The target is a cupin domain-containing protein from Methylobacterium.

Target sequence: MDGYETLQVVVDLEPNFVLGWHTHPGTEAGYTVGGGGELRAKGKEAQMLKPGSSWVTAAETPHMLQNGSEATKLFVTFTVQKGKPLSSPAPAPT

Starting nanobody, numbered sequentially along its chain: QVQLQESGGGLVQSGGSLRLSCAASRNISSFYSVGWYRQAPGNQRELVASINMYGKKKYVDSVKGRFTISRDIAENTVYLQMNSLNPEDTAVYYCKGVLLYGSIEEDYWGKGTQVTVSS

None of these binders was made or tested; every structure and binding effect is a prediction.

## Variant 1: Y54V

The binder's Tyr54, in CDR2, packs against the target's Val11, Leu13 and Leu19. If Y54V is the only change, how does predicted affinity compare with the starting design's?

It is far lower, so the starting design remains the running best. No reliable binding pose emerges. Valine is hydrophobic too, but probably too short to cover the patch that the aromatic ring spans.

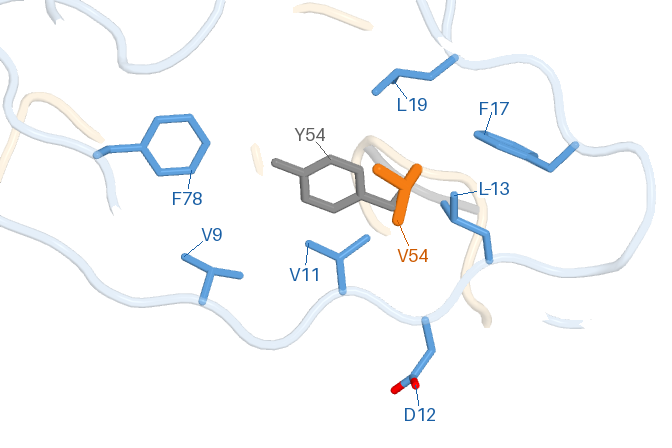
Y54V is overlaid on the earlier pose near the target's Val11, Leu13 and Leu19, with the old side chain gray, the new one orange and target residues blue. In every panel, a dashed line is a polar contact in that particular model; the text follows the consensus of the predictions, so the two can differ.

## Variant 2: Y101F/G102D

In the binder's CDR3, Tyr101 rests on the target's Gly83, Lys84 and Pro85, while Gly102 grazes Glu5, Leu7, Val80, Gln81 and Lys84. Does Y101F/G102D improve predicted recognition?

No, it worsens greatly, and the complex cannot be modelled with confidence. Aspartate may crowd the site or repel Glu5, but the lost tyrosine hydroxyl cannot be ruled out as a cause.

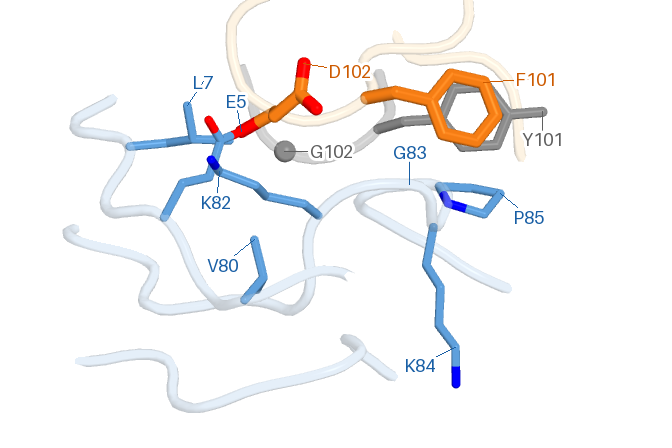
Y101F/G102D is shown near the target's Glu5, Leu7, Val80 and Gly83 to Pro85.

## Variant 3: S103T

The binder's Ser103, in CDR3, hydrogen-bonds to the target's Glu5 through both backbone and side chain. What is the net effect of S103T on computed binding?

There is essentially none, and serine stays. Threonine preserves both bonds and adds packing against Glu5, but its extra methyl group apparently contributes little.

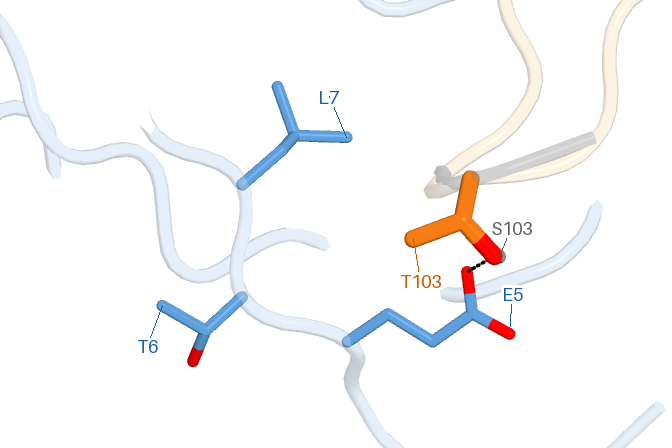
S103T is shown beside the target's Glu5, Thr6 and Leu7.

## Variant 4: Y101R

The binder's Tyr101 lies along the target's loop at Gly83, Lys84 and Pro85. Would you expect Y101R to make the binder stick better?

Yes, predicted binding improves, and this variant becomes the running best. Arg101 packs on the same residues and adds a hydrogen bond to the backbone of Gly83. Its long stem seems to replace the ring's packing, while its polar tip supplies the new bond.

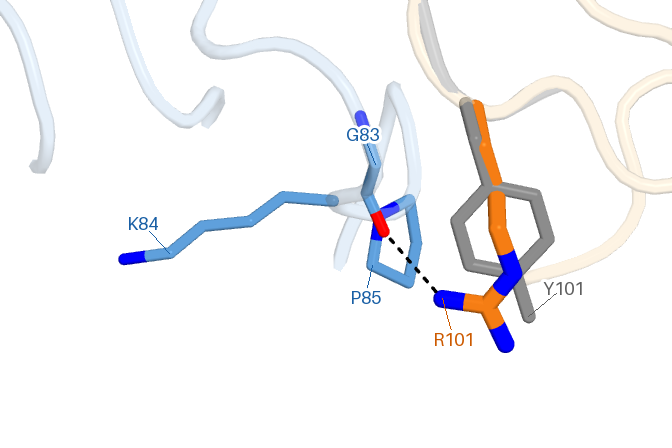
Y101R is shown against the target's Gly83, Lys84 and Pro85.

## Variant 5: S103R

The binder's Ser103 holds the target's Glu5 by backbone and side-chain hydrogen bonds. How does S103R change modelled engagement?

It strengthens engagement, and Arg103 joins Arg101 in the running best. The side-chain bond to Glu5 goes, but the backbone bond remains. Arginine also packs on Glu5 and Leu7 and hydrogen-bonds to the backbone of Thr6, so its longer reach along this strand probably explains the gain.

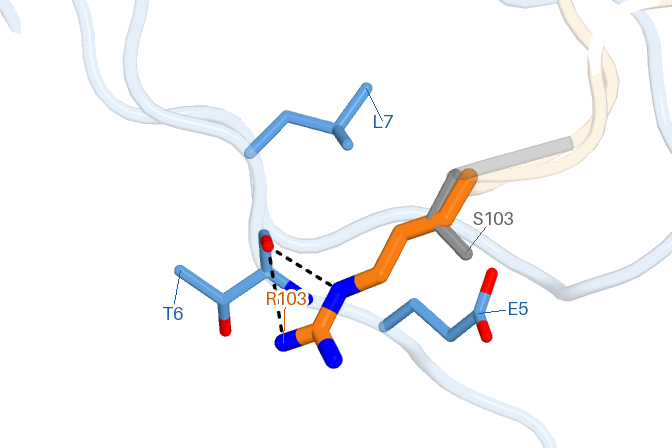
S103R is shown along the target's Glu5, Thr6 and Leu7.

## Variant 6: G102R

The binder's Gly102 lightly touches the target's Glu5, Leu7, Val80, Gln81, Gly83 and Lys84. Imagine the running best with G102R added: how would its predicted affinity compare?

It is much lower, with no dependable pose. Both an acidic and a basic replacement have now accompanied large losses, which points away from charge alone. There may be no room for a side chain, or CDR3 may need a backbone shape that glycine adopts most easily.

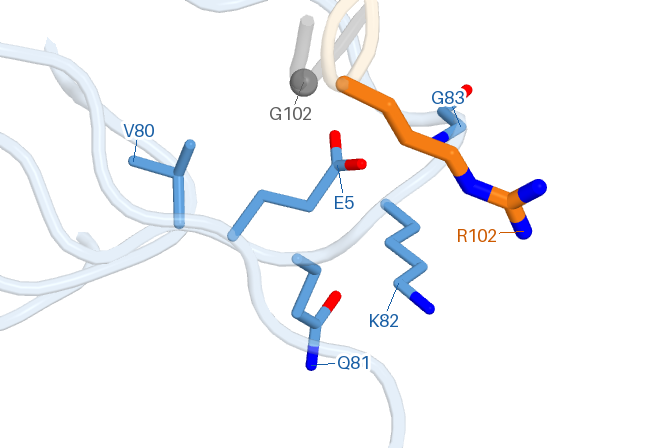
G102R is overlaid on the earlier pose near the target's Glu5 and Val80 to Gly83.

## Variant 7: S29L

The binder's Ser29, in CDR1, only brushes the target's Ser87 and Pro89. Does S29L confer better predicted recognition?

No, recognition worsens, and serine is retained. Leucine makes the same faint contacts, so the contacts do not explain the loss.

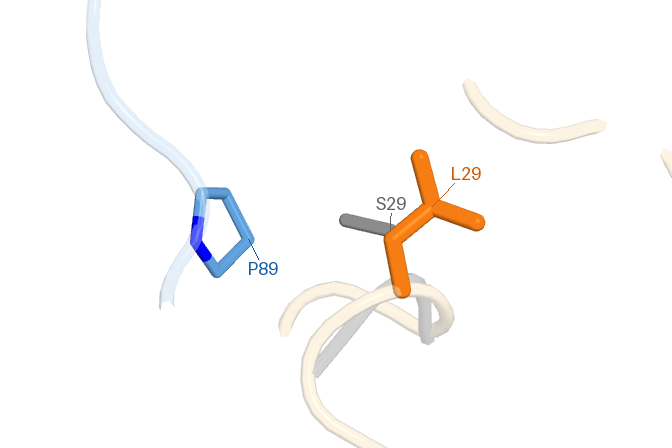
S29L is shown near the target's Pro89.

## Variant 8: N27Y/S30Y

In the binder's CDR1, Asn27 packs on the target's Pro89, and Ser30 in the running best just skims Ser87 and Pro89. What is the net effect of N27Y/S30Y on computed binding?

It is a gain, and both mutations enter the running best. Tyr27 keeps the contact with Pro89, while Tyr30 packs on Pro85, Ser88 and Pro89. Aromatic rings often sit well against prolines, which may help here, though neither mutation can be credited separately.

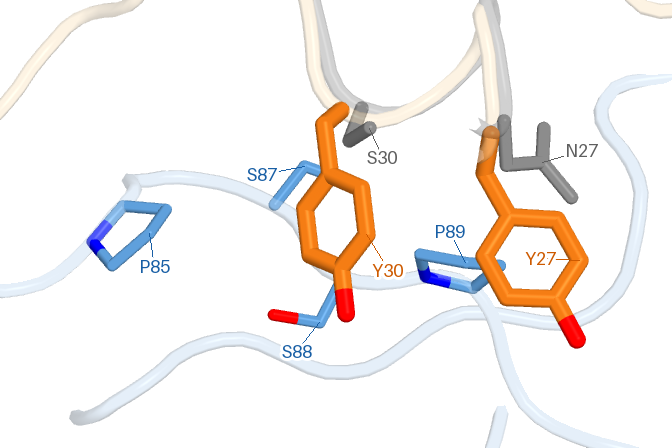
N27Y/S30Y is shown beside the target's Pro85, Ser87, Ser88 and Pro89.

## Variant 9: Y30I

The binder's Tyr30 now covers the target's Pro85, Ser88 and Pro89. Is Y30I predicted to make the binder stick better?

No, binding stays roughly where it was, and the running best keeps tyrosine. Ile30 packs only on Pro85, suggesting that this position's contacts with Ser88 and Pro89 are dispensable.

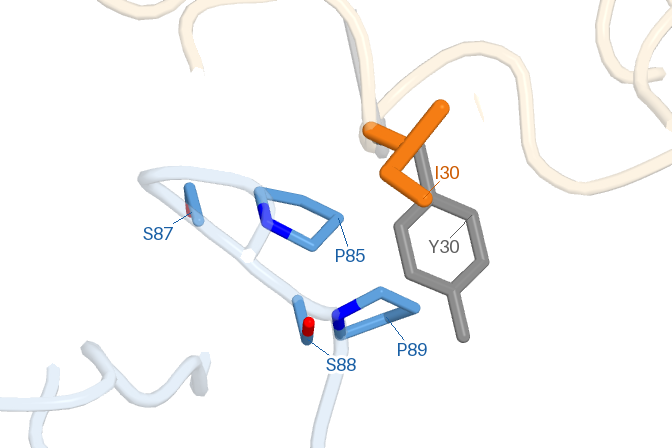
Y30I is shown near the target's Pro85, Ser87, Ser88 and Pro89.

## Variant 10: Y30T

Y30T puts a small, polar side chain where the binder's Tyr30 meets the target's Pro85, Ser88 and Pro89. How does modelled engagement change?

It is about the same, so Tyr30 stays. Threonine, like isoleucine, packs on Pro85 alone. A large hydrophobic group appears unnecessary here, at least with Tyr27 present.

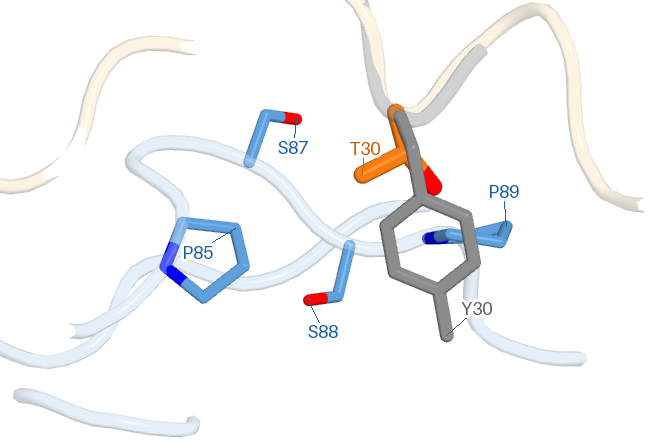
Y30T is shown with the target's Pro85, Ser87, Ser88 and Pro89.

## Variant 11: R103L

The binder's Arg103 packs on the target's Glu5 and Leu7, bonds to Glu5 through its own backbone, and bonds to the backbone of Thr6. If R103L is the sole difference from the running best, how does predicted affinity compare?

It is lower, and arginine is kept. Leucine preserves the packing and the backbone bond to Glu5 but loses the bond to Thr6. Arginine's advantage therefore seems to lie in its tip, through that bond and perhaps its positive charge near Glu5.

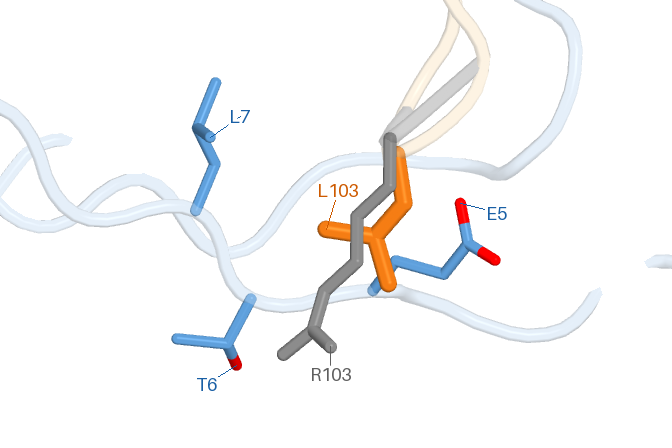
R103L is shown beside the target's Glu5, Thr6 and Leu7.

## Variant 12: M53I

The binder's Met53, in CDR2, packs against the target's Ser87. Does M53I improve predicted recognition?

No, recognition is far worse, and methionine stays. Ile53 makes only glancing contact with Leu19 and Ser87. The binder's Tyr30 also loses its packing on Ser88, although that contact seemed expendable earlier. Isoleucine branches close to the backbone and may be unable to fit where flexible methionine does.

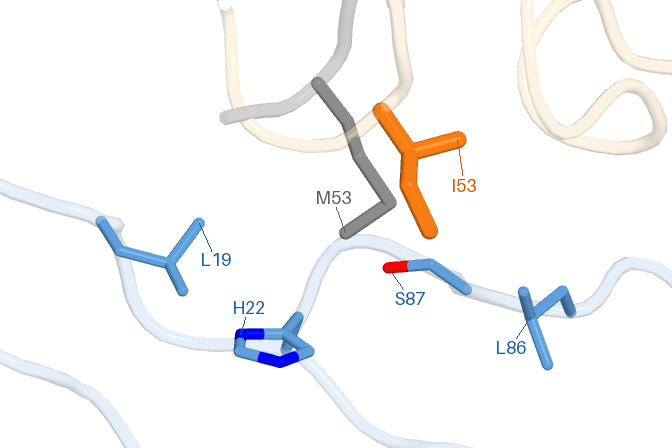
M53I is shown among the target's Leu19, His22, Leu86 and Ser87.

## Variant 13: Y32E

In the running best, Tyr32 of CDR1 packs on the target's Leu86. What net effect does Y32E have on computed binding?

It brings a large loss and is dropped. Glu32 scarcely reaches Leu86. The likely cost is that a broad ring gives way to a charged group, a poor partner for a hydrophobic side chain.

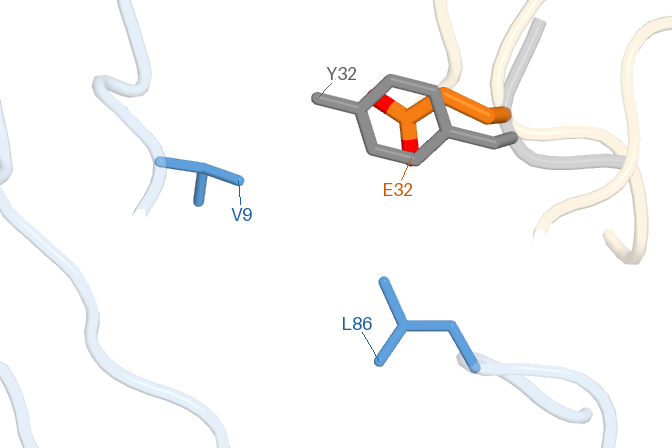
Y32E is shown near the target's Val9 and Leu86.

## Variant 14: Y30L

The binder's Tyr30 lies against the target's Pro85, Ser88 and Pro89. Would you expect the binder to stick better with Y30L?

No, predicted binding hardly moves, and tyrosine remains. Leucine keeps all of those contacts, yet fares like isoleucine and threonine, which keep only Pro85. That shared contact may be all this position needs to supply.

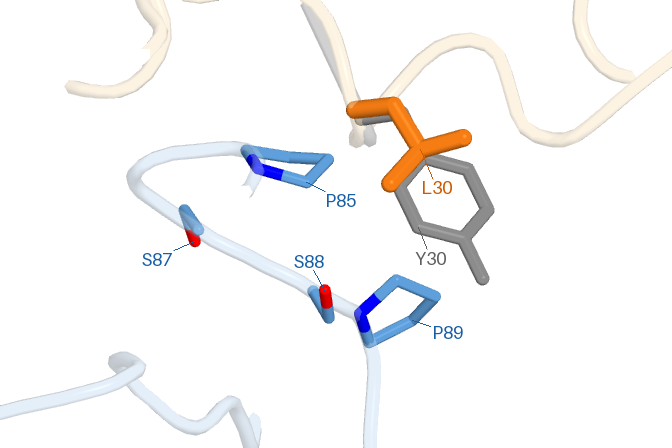
Y30L is shown alongside the target's Pro85, Ser87, Ser88 and Pro89.

## Variant 15: Y32R/Y54G

The binder's Tyr32 sits on the target's Leu86, and its Tyr54 on Val11, Leu13 and Leu19. How does Y32R/Y54G alter modelled engagement?

It weakens engagement severely, leaving no trustworthy pose, and neither mutation is kept. Both rings are removed from hydrophobic partners. Either change could plausibly be enough, given the results for Y54V and Y32E, but their shares cannot be separated.

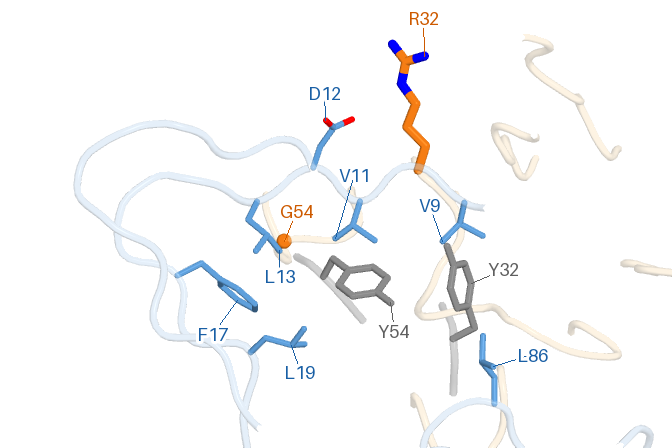
Y32R/Y54G is shown near the target's Val11, Leu13, Leu19 and Leu86.

## Variant 16: M53T/G102K

The binder's Met53 packs on the target's Ser87, while Gly102 lies in light contact with Glu5, Leu7, Val80, Gln81, Gly83 and Lys84. Picture the running best with M53T/G102K: how does its predicted affinity compare?

It is far lower, the pose is uncertain, and the running best stands. Threonine branches near the backbone, as isoleucine does, and lysine again puts a long side chain in glycine's place. Either or both could be responsible.

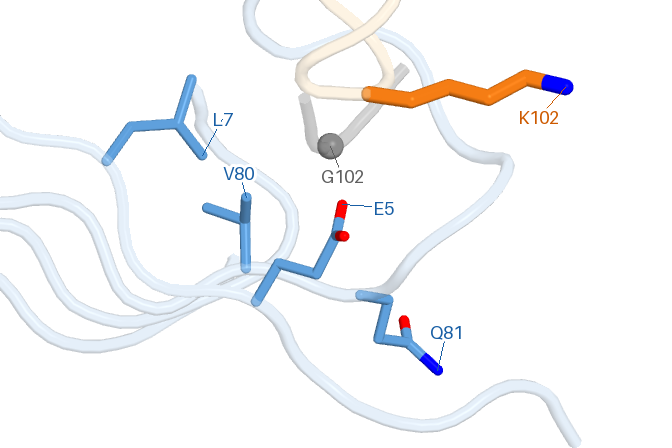
G102K is overlaid on the earlier pose near the target's Glu5, Leu7, Val80 and Gln81.

## The resulting design

The best design overall is variant 8, which carries N27Y/S30Y/Y101R/S103R. It is predicted to bind far better than the starting nanobody, with moderate confidence in the modelled interface.

Final sequence: QVQLQESGGGLVQSGGSLRLSCAASRYISYFYSVGWYRQAPGNQRELVASINMYGKKKYVDSVKGRFTISRDIAENTVYLQMNSLNPEDTAVYYCKGVLLRGRIEEDYWGKGTQVTVSS

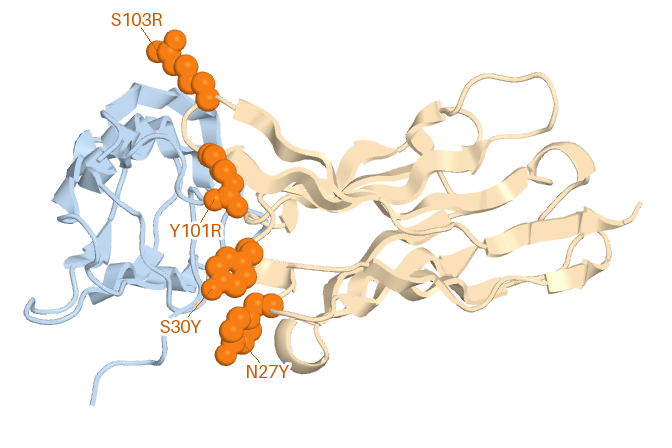
The whole final complex is shown with the target pale blue, the binder pale orange and the side chains that differ from the start as orange spheres.

## What this target wants from a binder

The predictions favor large rings against the target's hydrophobic side chains: the binder's Tyr54 on Val11, Leu13 and Leu19, and its Tyr32 on Leu86. They also favor flexible Met53 against the target's Ser87.

In CDR3, they favor long side chains that both pack and hydrogen-bond to the target's backbone, with Arg101 reaching Gly83 and Arg103 reaching Thr6. Between them, the binder's position 102 is best left as glycine.

Along the target's proline-rich loop, the binder's Tyr27 and Tyr30 are favored as a pair, although isoleucine, threonine or leucine does about as well at position 30, each touching Pro85. The model also has the binder's Leu99 packing on Pro85, its Leu100 packing on Leu86 with a backbone-to-backbone hydrogen bond, and its Lys56 forming a salt bridge with Asp12. These positions were never varied, so their importance is unknown.

On the binder, the predictions argue against shrinking Tyr54, putting a charge at position 32, branching near the backbone at 53, placing a large or charged side chain at 102, and using leucine in place of Ser29 or Arg103.